The binder covered a loop-rich surface on a histidine phosphatase family protein from a Gammaproteobacteria bacterium, a patch that mixed charged side chains, prolines and exposed backbone. The 94-residue minibinder met it mainly with its second helix and third strand.

Target sequence: MQIILWRHAEADDNYHRDLSRKLTPKGHKQAQTTARWLRKYLPDDYVLVSSEASRAKQTAQYLAKPLIDARFNPGSRATHVESALKSLLDKHARPIVLVAHQPFLGQVASLFVRSDSMSQPVKKSGVYWLKSRGDSWYYKAILPPNLMKS

Starting binder, the first baseline: GIKKVGADPSIDEMIKIAKEHQKKVLANPKKYNPEERTIEFTFNSSGDMEEFSDKVQKIVIAKILESEFVGDKYILRITMFKNQAELAKAKANQ

Here is the predicted structure of the unmutated complex.
């Protein structure tokens, strides 16, 4: 089983509503870069999921049309996100790509790996790529978009 | 109890508060109680919470305990450790 945790790309600071904040021009380029890199290495049968936030949806759309799931909205508790991801893995039995938010993405990665001493969050549009082996999970990759040369 | 910091301080001021708290807690051996090592920060936007979280993890030896959205506010709890080895143990035991 595989889980790819994709932090949304750079978004503006429009203060009208937090969930309506959209990607900046730089954010669009970041999301495109990550999506191109993911296409090279993702298995064919993944399920793409996004939070309701516009910035997460816009990021995900560079890869494919996402399923939208409010359980992954900003400020969600990491243990609830972990449970939701496990439920999706059980339901779909396919790799999950989730576009969502810090700080809970880093926490969720650590909950799956459990022996990780992770020292910093991924940058915007970066990924934690998790892979299972038996009952254990490990990091296949942790990358910011600027190291995703394509 | 848990130290609470409202939404009025800037992100830079919140970073200073976290650094000062880490110094106080680690200078006093009797303050190894998890509650006394923990700070709760409140934010008006998830963007501010994300920026603070990105920055503080580079500056203090802390674990993100949890984040939540309650009453239109974003809440972040961090707990501090005396060194990287203790932080690594806490992450491994999740």

All structures here were modeled, and the binding outcomes were predicted from them rather than measured.

## Candidate 1: S67A

With S67A, in the binder's third strand, predicted affinity fell sharply. Serine had hydrogen-bonded to the backbone of target S76 and rested against target P103. The variant could not be placed reliably, plausibly because alanine lacks the hydroxyl for that bond.

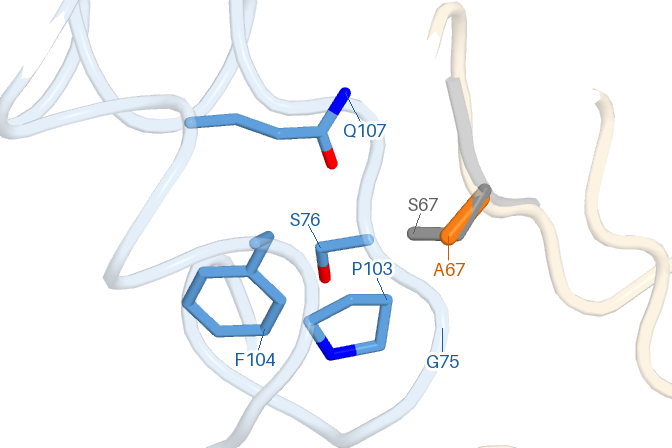
S67A overlaid on the baseline pose near target G75, S76 and P103, with the old side chain gray, the new one orange and target residues blue. The close-ups each come from a single predicted structure, whose polar contacts are dashed; the discussion ignores those that don't recur across predictions.

## Candidate 2: E66R

Computed binding went far down with E66R. This strand glutamate had formed a salt bridge with target R77. Arginine probably turned attraction into repulsion, and no dependable pose emerged.

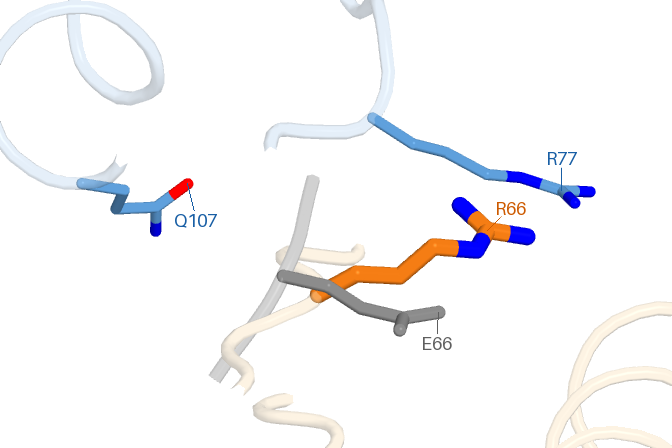
E66R beside target R77 and Q107.

## Candidate 3: E50F

E50F, in the second helix, ranked far lower. Glutamate had hydrogen-bonded to target H8 and the backbone of target Q102, while lying against the latter residue. A phenyl ring can make neither bond, which may be why the binding mode became uncertain.

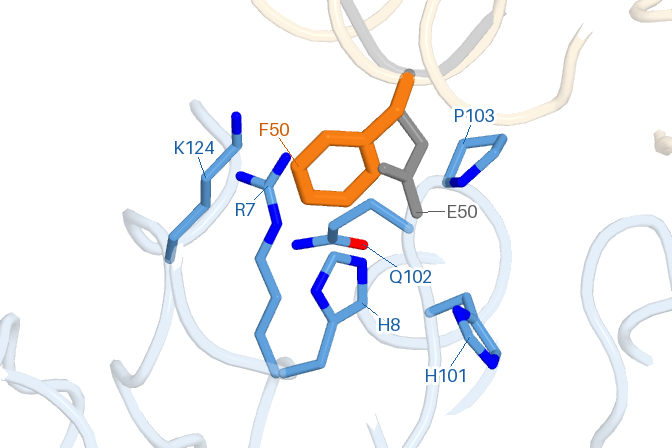
E50F overlaid on the baseline pose near target R7, H8 and Q102.

## Candidate 4: D54P

Predicted binding was reduced by D54P. Aspartate had paired with target R7 and touched target P121, whereas the variant had no clear placement. Proline removes the charge and tends to distort helices, so either effect could have been responsible.

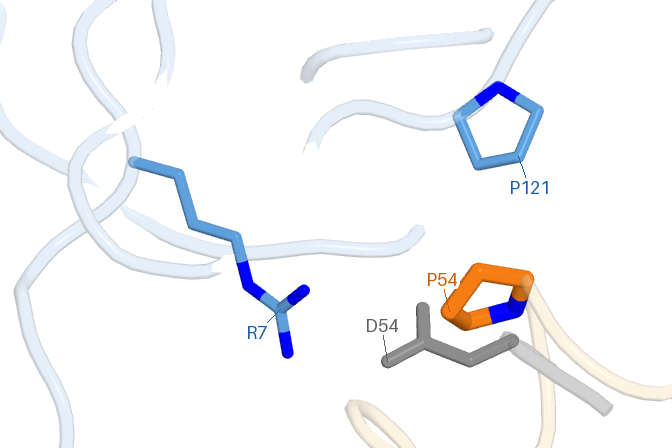
D54P beside target R7 and P121.

## Candidate 5: L65N

L65N was expected to reduce affinity greatly, and its pose was unresolved. Leucine had hydrogen-bonded to target Q107 through its backbone, which asparagine could also do, so the contacts did not explain the loss. Asparagine may simply have supported the third strand less well.

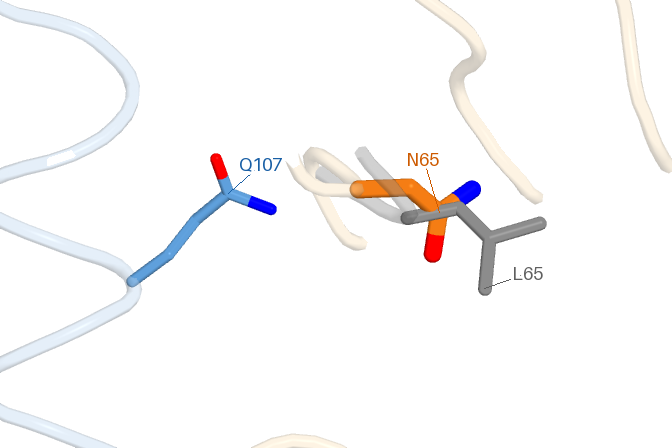
L65N overlaid on the baseline pose near target Q107.

## Candidate 6: E66L

For E66L, predicted affinity fell steeply. Leucine could not keep the salt bridge to target R77, and no convincing complex formed. Alongside E66R, this suggested that the position needed a negative charge, beyond merely avoiding a positive one.

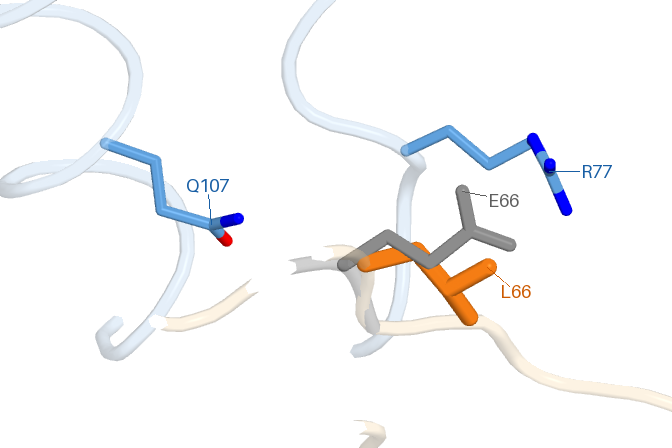
E66L overlaid on the baseline pose near target R77 and Q107.

## Candidate 7: Q57F

The second-helix edit Q57F ranked much lower. Glutamine had lain against target P121. Although aromatic rings often stack well on proline, this variant found no reliable pose, perhaps because the spot favored a polar side chain.

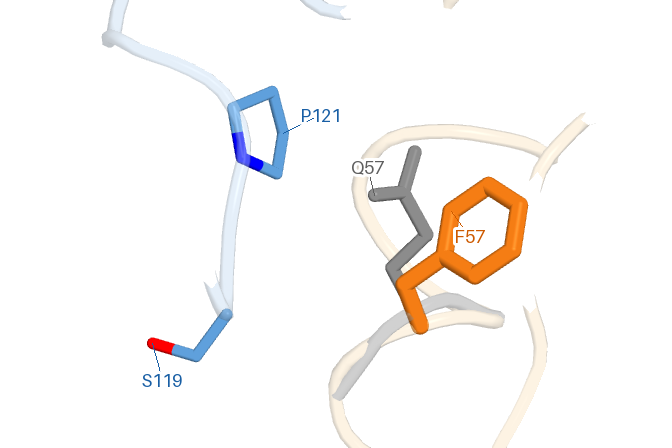
Q57F overlaid on the baseline pose near target S119 and P121.

## Candidate 8: S46R

S46R sent computed binding far down. This second-helix serine had hydrogen-bonded to target D18 and R55. Arginine might have paired with the aspartate, but its bulk and its charge beside target R55 likely outweighed that, and the placement became doubtful.

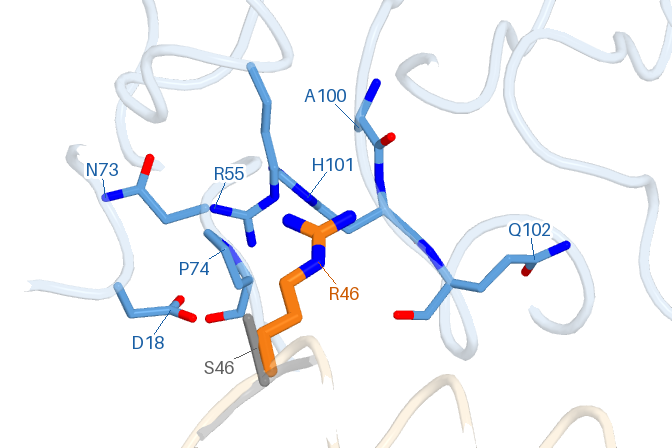
S46R overlaid on the baseline pose near target D18, R55 and P74.

## Candidate 9: E50L

Predicted binding was greatly reduced with E50L, which had no trustworthy pose. Leucine is smaller than phenylalanine but equally unable to hydrogen-bond to target H8 and Q102, pointing to lost polarity more than ring size.

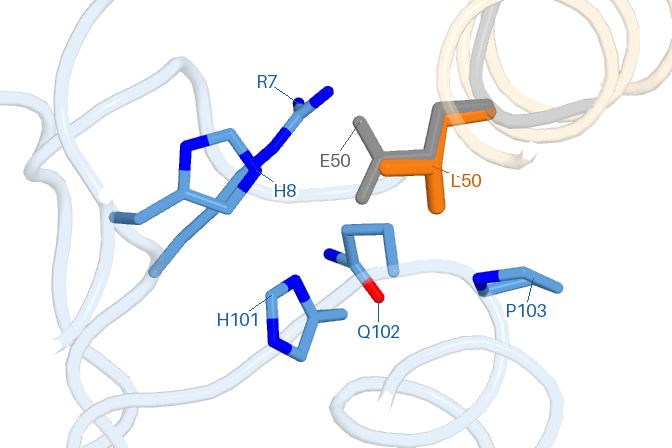
E50L overlaid on the baseline pose near target R7, H8 and Q102.

## Candidate 10: E66D

With E66D, predicted affinity rose sharply, and this candidate became the baseline. Aspartate kept the salt bridge to target R77, and binder Y74 gained packing against target D18. The shorter acid may have held the charge pair with less freedom of movement, letting the binder seat better.

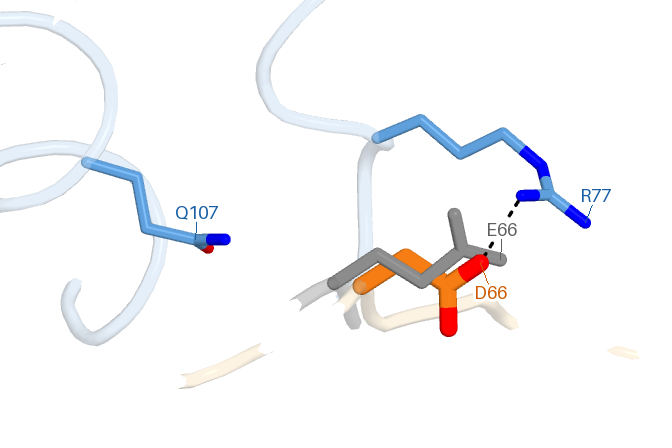
E66D beside target R77 and Q107.

## Candidate 11: H21Q

H21Q left predicted binding essentially unchanged and was not kept. Neither histidine nor glutamine made lasting contact with the target from this spot in the first helix.

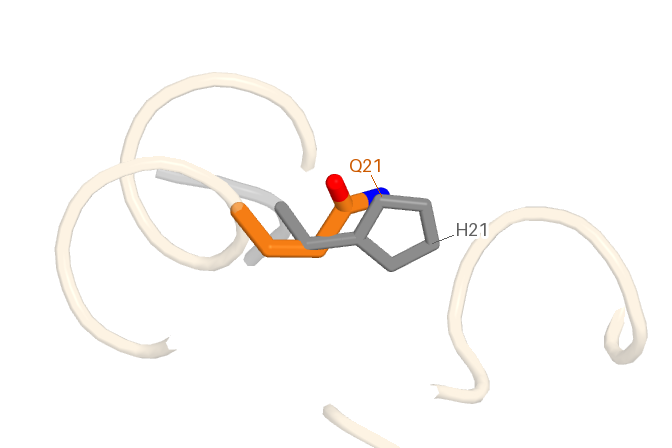
H21Q, with no target residue close enough to draw.

## Candidate 12: Q57M

Computed binding went down heavily for Q57M, leaving the pose uncertain. In the current baseline, glutamine only grazed target P121, too little to explain the drop. Since both methionine and phenylalanine fared poorly, the polar amide may have mattered.

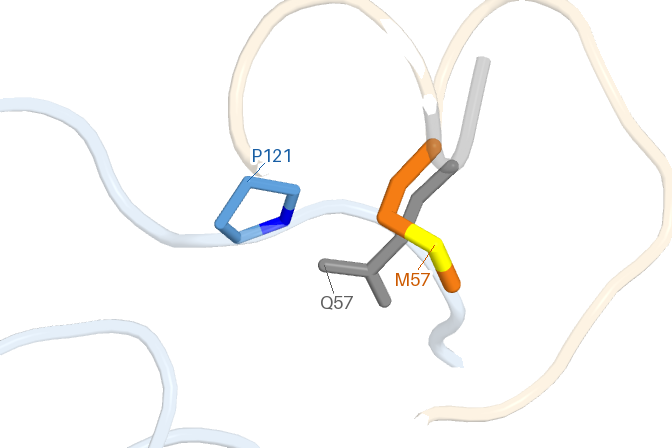
Q57M beside target P121.

## Candidate 13: E50Y

E50Y was expected to reduce affinity substantially. By now, glutamate lay against target R7 and formed a salt bridge with it, while the tyrosine variant could not be positioned reliably. A hydroxyl on a bulky ring was apparently no substitute for the carboxylate.

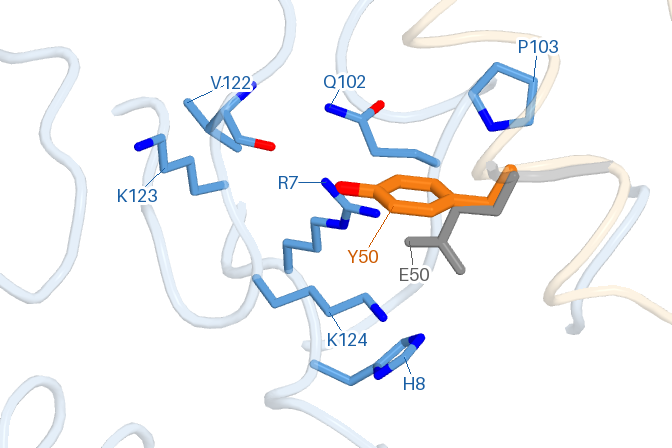
E50Y overlaid on the baseline pose near target R7, H8 and Q102.

## Candidate 14: E68D

The third-strand edit E68D ranked far lower. Glutamate had lain along target R77 and paired with its charge, while sharing a backbone hydrogen bond with target G75. Aspartate gave no settled pose, possibly because it was too short for both packing and pairing. The same shortening thus had opposite effects at binder positions 66 and 68.

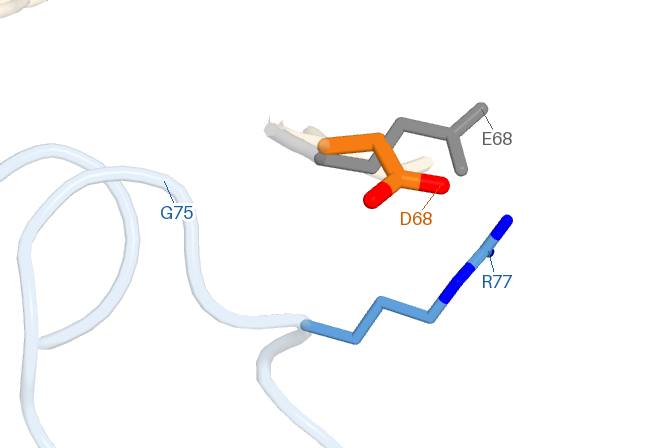
E68D overlaid on the baseline pose near target G75 and R77.

## Candidate 15: D48W

Predicted binding was improved by D48W, which joined E66D in the baseline. This second-helix aspartate had touched and hydrogen-bonded to target Y15. Tryptophan kept only the packing, but its broad ring probably suited the tyrosine better.

Binder E51 gained a hydrogen bond to target Y15, and binder S45 gained one to that residue's backbone. Binder E50 also switched its salt bridge from target R7 to R55, so the benefit may have been spread across the helix.

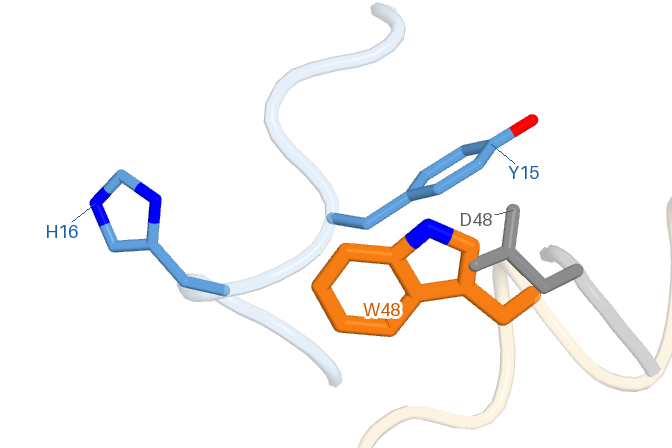
D48W beside target Y15 and H16.

## Candidate 16: V60P

V60P ranked higher and was carried forward. Neither valine nor proline kept steady contact with the target from this loop. Elsewhere, binder Q57 gained a hydrogen bond to target S119 and binder F81 settled against target M118, while binder K91 lost its packing on target S117. Proline may have stiffened the loop and repositioned those side chains.

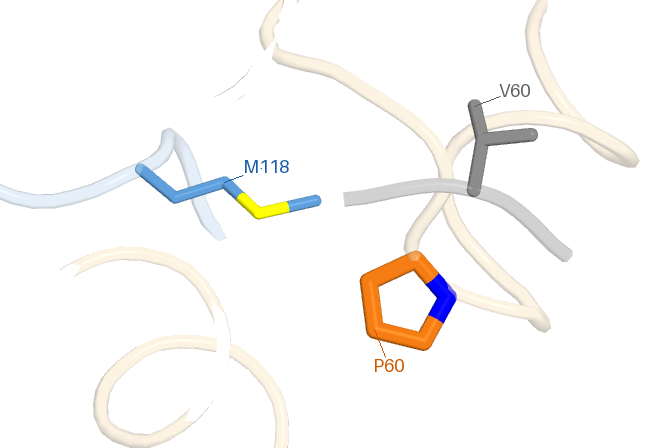
V60P near target M118.

## What the predictions favored

The best design combined E66D, D48W and V60P. It ranked far higher than the start and had a confidently modeled interface.

Final binder: GIKKVGADPSIDEMIKIAKEHQKKVLANPKKYNPEERTIEFTFNSSGWMEEFSDKVQKIPIAKILDSEFVGDKYILRITMFKNQAELAKAKANQ

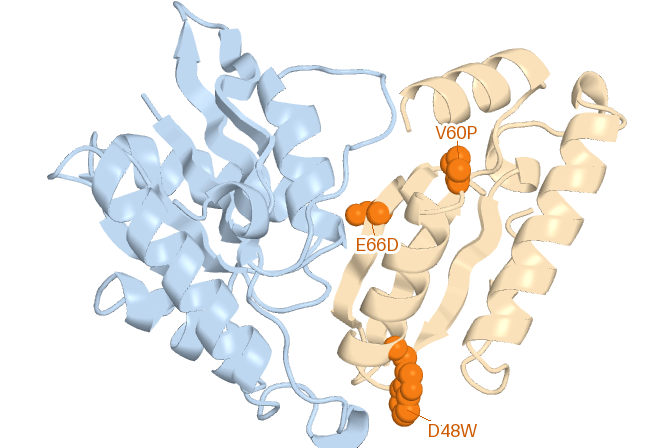
The final complex, with the target pale blue, the binder pale orange and the changed side chains as orange spheres.

Along the binder's third strand, the predictions favored two acids facing target R77: a short aspartate at 66 and a longer glutamate at 68. Between them, they favored S67, whose hydroxyl reached the backbone of target S76. Backbone hydrogen bonds tied binder positions 64 and 65 to target Q107, and 68 and 69 to target G75, with leucine preferred over asparagine at 65.

On the binder's second helix, they favored a small hydroxyl at 46 for target D18 and R55, and acids at 50 and 54, both paired with target R7 in the final model. Glutamine suited 57, near target S119, and a large aromatic suited 48, against target Y15.

The edits to avoid, by these predictions, were hydrophobic or aromatic replacements at binder positions 50 and 57, arginine at 46, loss of the hydroxyl at 67, loss of the negative charge at 66 and a shorter acid at 68. Proline was favored in the loop at 60, but not within the helix at 54.